Student: The target is a tick transposon protein from Haemaphysalis longicornis.

Target sequence: MSRRLFPPPHPKLNRAKAVSLRLLQTGTYPCLAVLHEVYPEVYRDDACPSCRQTSTLAHMLWECGSACPKFSKEEWDSLLRSPALDKQILAVRRARDRTGGLDLPVPTWVSRVRDELASSPDPQ

Starting binder: SKRARRQLYYAKFYAYYFMYKLVDVDNKEDDRLIMELIPLFHDFLDSGDYKKFLLEFVKIAEKIDKLVEKHKAKNQ

In silico complex, binder last:
């Protein structure tokens, strides 16, 4: 895969938006598909609220047929690669509106994460 | 496979969880830590090498935890 550089967060973004943009650029922004896999007792359902398909990040950002406005993958990629403040705000706002983003409850799971890292065997 | 999907989702969650800790930290050191995570996660996506990702990720996660604790100490 060719290395593609993402622009840094614009200096006028607040801290939460800057972190959100980096999470989007890495594809690690929270979504129900991931949260349900890691914490099924807390996030018991991974279905999109609008259409009931699995809430992957790709689904929420450009694949959902029920989303409004509808973005293509190419339009979304263009937003993520723009250094412009207004484009970066739009990307972060869309992700938050579609997924709940950083507003989703994140309990302190430090011990569970450390237990997982400490006890994880080599992949089979 | 189900194993590969689980590894991908846990890798995504780990990156999210530790970057999320940086929301309340206001200094340039955190940008450098985030810049270390981006290529590490992209290398995992390209290779699928979960063991390598975890070994390198733990080093970055320890640095993030130290930065968060330093920030808490300054706020006391």

Tutor: All structures and outcomes here are computed predictions, with no binding measured.

Student: What happens with aspartate in place of the binder's Tyr16?

Tutor: The variant underperforms badly in silico. Tyr16, on helix 1, nestles among the target's Leu23, Pro30, Leu102 and Val106, whereas with aspartate no reliable complex is predicted. A short, charged side chain probably suits this greasy pocket poorly.

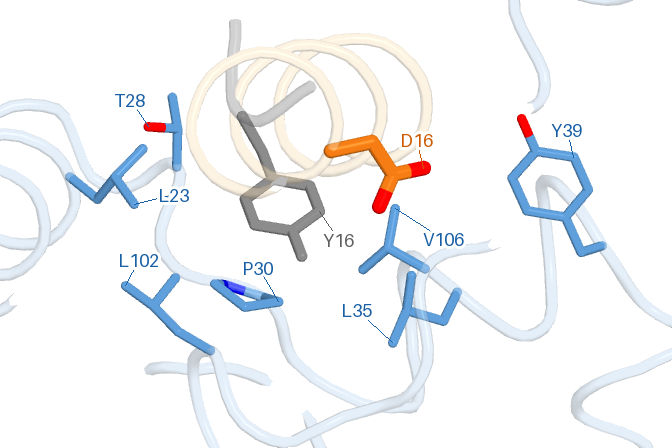
Aspartate (orange) in place of Tyr16 (gray), overlaid on the earlier pose, with target residues including Leu23, Pro30 and Val106 in blue. Here and below, any dashes link polar atoms that lie close in one sampled model; the description keeps to bonds found in a majority of the models.

Student: And asparagine in place of Tyr17?

Tutor: It is predicted to be tolerated, without gain, so the start remains the running best. On helix 1, tyrosine rests against target Val110, while asparagine only grazes it and Pro107. New contacts elsewhere, including binder Met19 against target Thr26, may compensate.

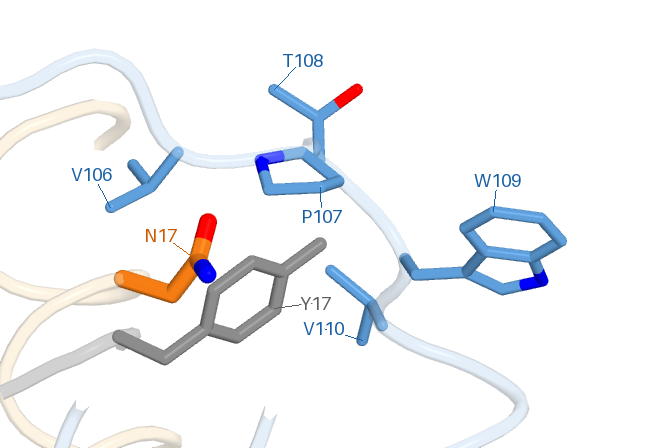
Asparagine in place of Tyr17, near target Pro107 and Val110.

Student: What about aspartate in place of Ile38?

Tutor: Computed binding goes down. Ile38, on helix 2, lies against target Arg22 and Thr26, but aspartate hardly reaches Thr26. Despite the nearby arginine, nonpolar packing seems more useful here than a negative charge.

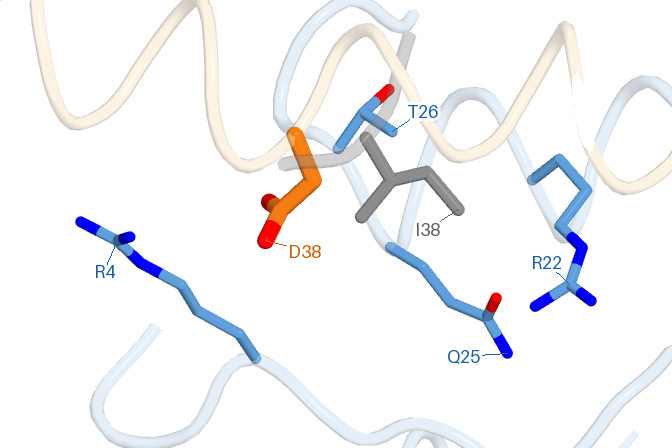
Aspartate in place of Ile38, near target Arg22 and Thr26.

Student: How does leucine in place of Phe57 fare?

Tutor: It outperforms the start by a wide margin in silico and becomes the running best. Phenylalanine on helix 3 has no lasting target contact, whereas leucine meets target Val113, perhaps because its smaller, branched shape fits better. Binder Tyr14 also gains a hydrogen bond to target Glu116, and binder Tyr17 reaches target Val106.

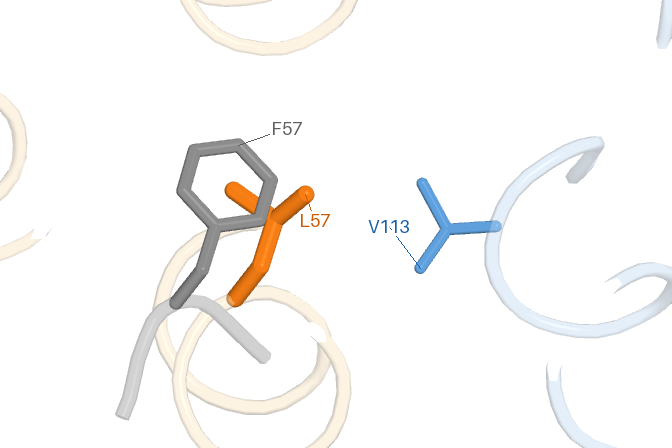
Leucine in place of Phe57, beside target Val113.

Student: With Leu57 carried forward, what does lysine in place of Tyr50 do?

Tutor: The predicted effect is strongly negative. Tyr50, on helix 3, leans on target Glu116 and hydrogen-bonds to it; with lysine, the binder's placement becomes uncertain. Lysine could pair with glutamate, but apparently cannot replace the rigid ring and its hydroxyl.

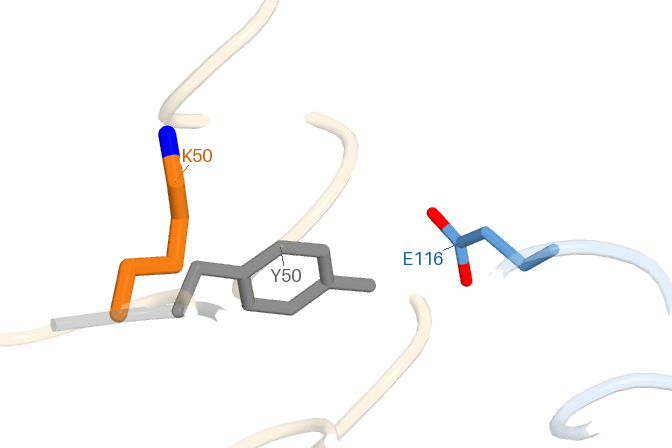
Lysine in place of Tyr50, overlaid on the earlier pose beside target Glu116.

Student: And isoleucine in place of Phe13?

Tutor: The modelled interface deteriorates. From helix 1, Phe13 touches target Leu35, Val38, Tyr39 and Val106. Isoleucine adds Val34 but loses Tyr39 and Val106, suggesting that the ring's reach matters as well as its hydrophobicity.

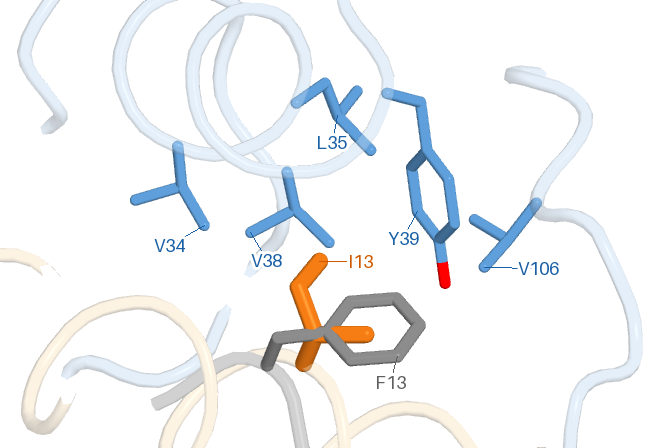
Isoleucine in place of Phe13, among target Val34, Leu35, Val38, Tyr39 and Val106.

Student: What comes of glutamate in place of Phe41?

Tutor: This mutation is predicted to be severely damaging. Phe41, on helix 2, covers target Thr28, and the glutamate variant has no dependable bound arrangement. Putting a charge into that packed position is probably costly.

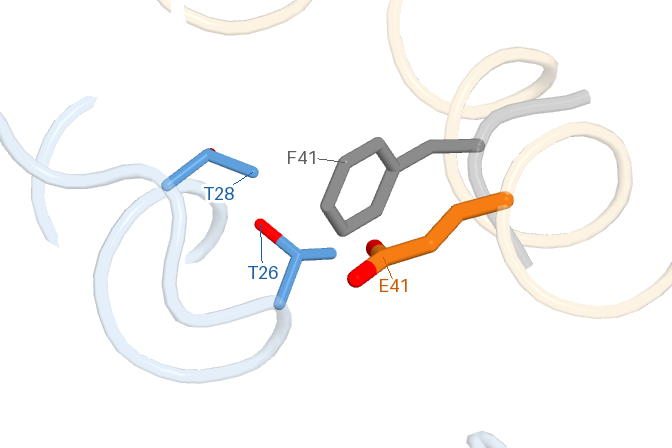
Glutamate in place of Phe41, overlaid on the earlier pose near target Thr26 and Thr28.

Student: What about histidine in place of Phe41?

Tutor: Computed binding falls sharply. Histidine still touches target Thr28, though binder Val25 loses its backbone hydrogen bond to target Arg15. Both replacements are more polar than phenylalanine, so this position seems to need hydrophobic character.

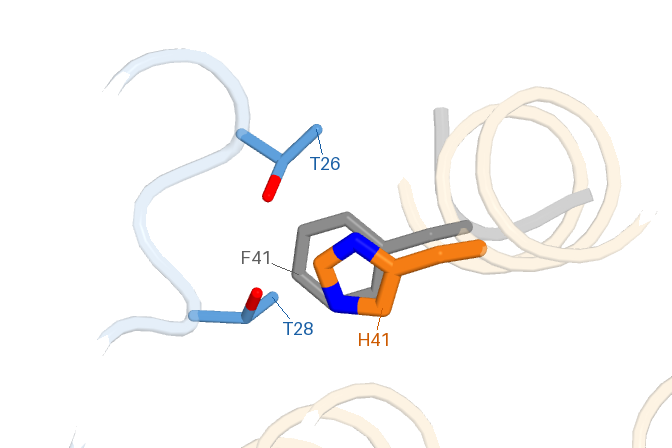
Histidine in place of Phe41, near target Thr26 and Thr28.

Student: And alanine in place of Leu55?

Tutor: Computed binding is essentially unchanged, and the running best keeps leucine. Leu55, on helix 3, sits against target Leu117, which alanine merely brushes. That contact appears to contribute little.

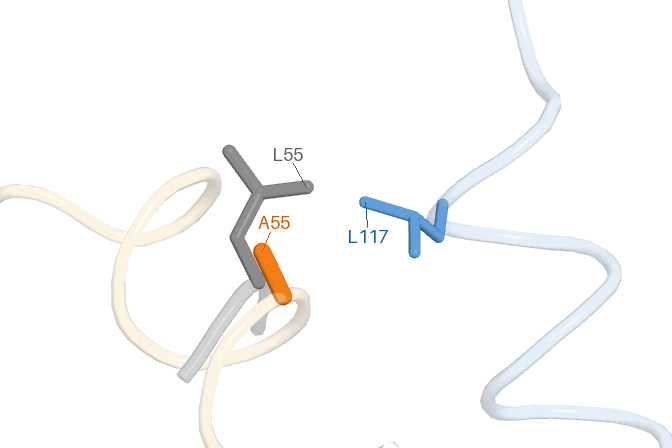
Alanine in place of Leu55, near target Leu117.

Student: How does tryptophan in place of Ile38 do?

Tutor: It underperforms heavily in silico. Both side chains contact target Thr26, so the contacts leave the drop unexplained. The large indole may be hard to accommodate.

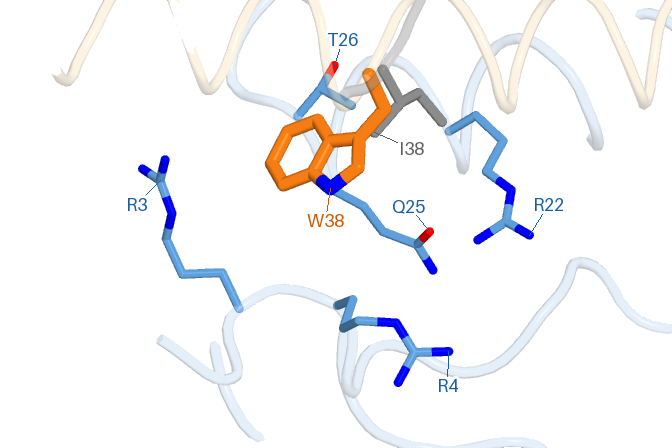
Tryptophan in place of Ile38, near target Arg22, Gln25 and Thr26.

Student: What happens with valine in place of Phe13?

Tutor: The predicted effect is negative. Valine keeps target Val38 and Tyr39 and picks up Trp109, but gives up Leu35 and Val106. Like isoleucine, it probably fills this hydrophobic patch less completely than phenylalanine.

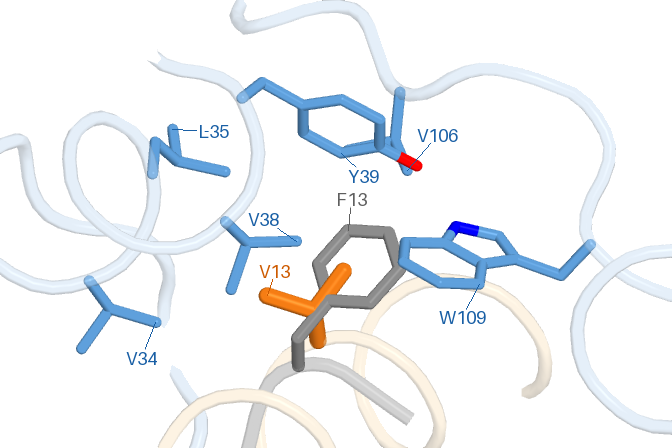
Valine in place of Phe13, near target Val38, Tyr39 and Trp109.

Student: And asparagine in place of Arg5?

Tutor: The mutation is predicted to be neutral and is not carried forward. Arg5, early in helix 1, forms a salt bridge with target Glu37, while asparagine makes no persistent contact. The bridge may be dispensable because binder Arg6 also pairs with that glutamate.

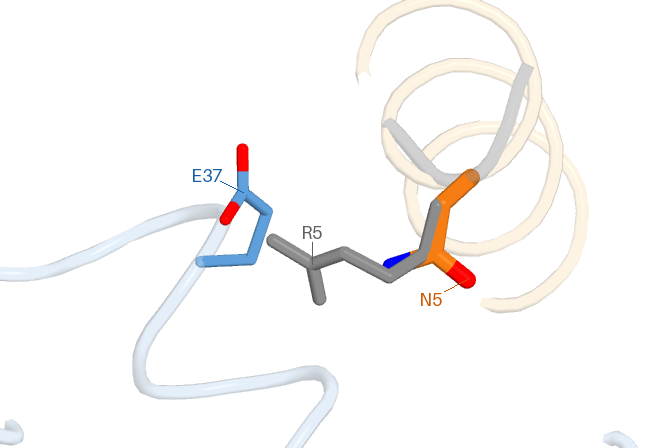
Asparagine in place of Arg5, near target Glu37.

Student: What does lysine in place of Val25 do?

Tutor: The modelled interface deteriorates greatly. This loop position keeps its backbone hydrogen bond to target Arg15, although binder Lys12 loses its bond to the backbone of target Gly27. The local contacts offer no clear cause; valine may help shape the loop.

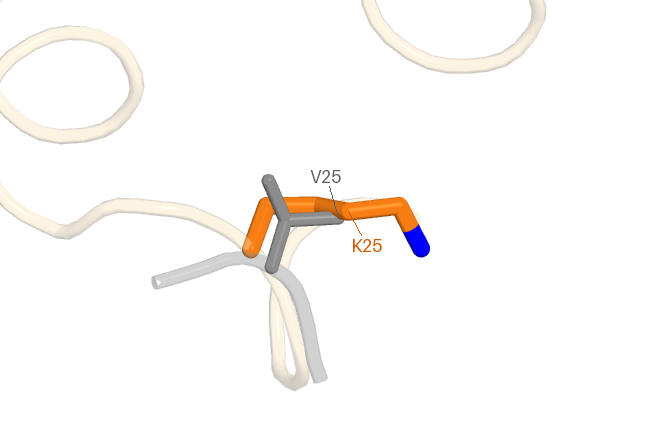
Lysine in place of Val25, with no target residue close enough to draw.

Student: How about tryptophan in place of Leu54?

Tutor: It underperforms in silico. Leu54, on helix 3, rests on target Glu116 and Leu117, while tryptophan shifts to Leu117 and Ala118. Binder Tyr14 loses its hydrogen bond to target Glu116, so the added bulk may disturb this area despite new contacts elsewhere.

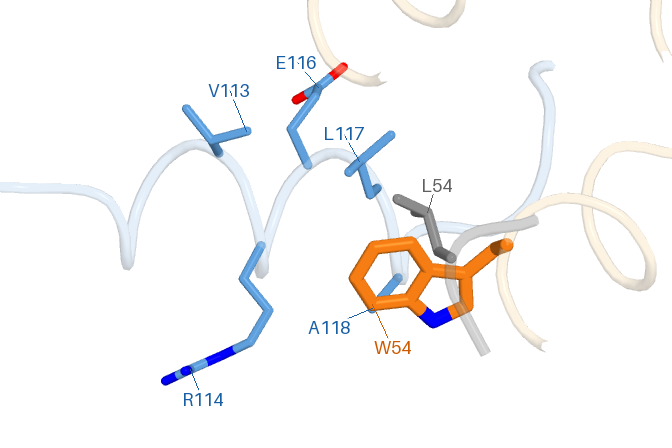
Tryptophan in place of Leu54, near target Glu116, Leu117 and Ala118.

Student: What is the effect of tryptophan in place of Phe18?

Tutor: Computed binding drops steeply. Phe18, on helix 1, presses against target Val113, but with tryptophan the prediction yields no trustworthy complex. Both are aromatic, so the larger double ring may simply not fit the available space.

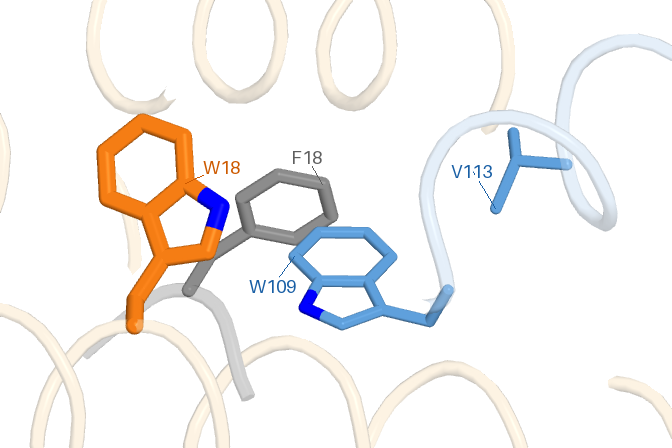
Tryptophan in place of Phe18, near target Trp109 and Val113.

Student: And serine in place of Asp30?

Tutor: This is predicted to be advantageous, and the variant becomes the running best. On helix 2, aspartate's salt bridge to target Arg15 gives way to a hydrogen bond from serine. Binder Asp26 now lies against that arginine and forms its own salt bridge. A small, neutral side chain may let the loop's aspartate approach with less repulsion.

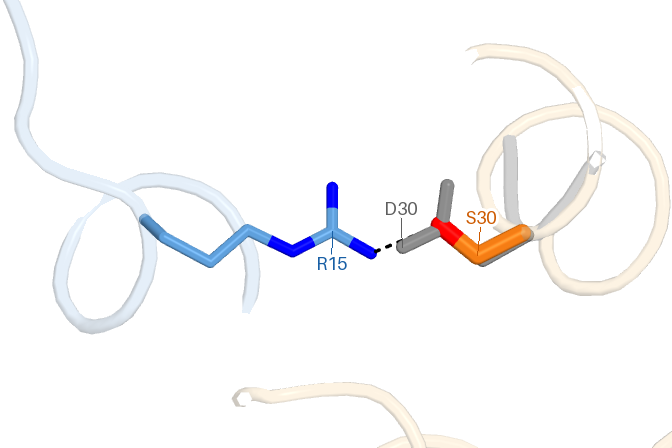
Serine in place of Asp30, beside target Arg15.

Student: Which design ranks highest overall?

Tutor: The one with leucine in place of Phe57 and serine in place of Asp30. It far outperforms the start in silico, and its interface is predicted with confidence.

Its sequence: SKRARRQLYYAKFYAYYFMYKLVDVDNKESDRLIMELIPLFHDFLDSGDYKKFLLELVKIAEKIDKLVEKHKAKNQ

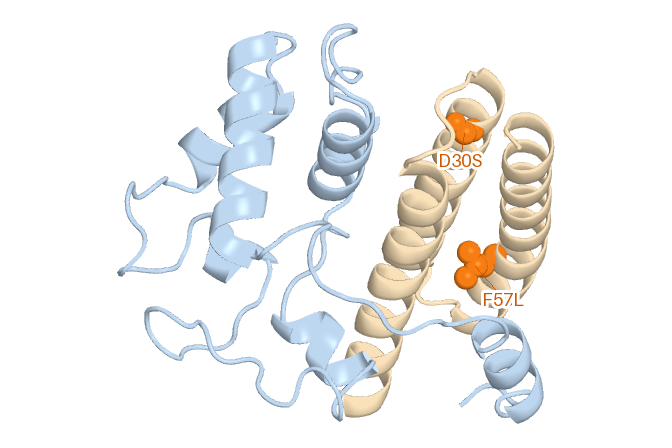
The whole complex, with the target pale blue, the binder pale orange, and binder Leu57 and Ser30 as orange spheres.

Student: What does this target want from a binder?

Tutor: The predictions favor aromatic side chains on helix 1, with Phe13 and Tyr16 filling the target's hydrophobic surface around Leu23, Leu35 and Val106, and binder Phe18 meeting target Val113. On helix 2, they favor nonpolar Ile38 and Phe41 against target Thr26 and Thr28. On helix 3, they favor Tyr50 bonding to target Glu116, and leucines at 54 and 57 against target Leu117 and Val113. Around target Arg15, they prefer a binder with valine at 25 and a small, neutral hydrogen-bonding residue at 30, near acidic Asp26 and Asp31.

Binder positions 5, 17 and 55 appear more forgiving, at least for the replacements tried. The predictions argue against charges at 16, 25, 38, 41 and 50, histidine at 41, smaller aliphatic side chains at 13, and tryptophan at 18, 38 or 54.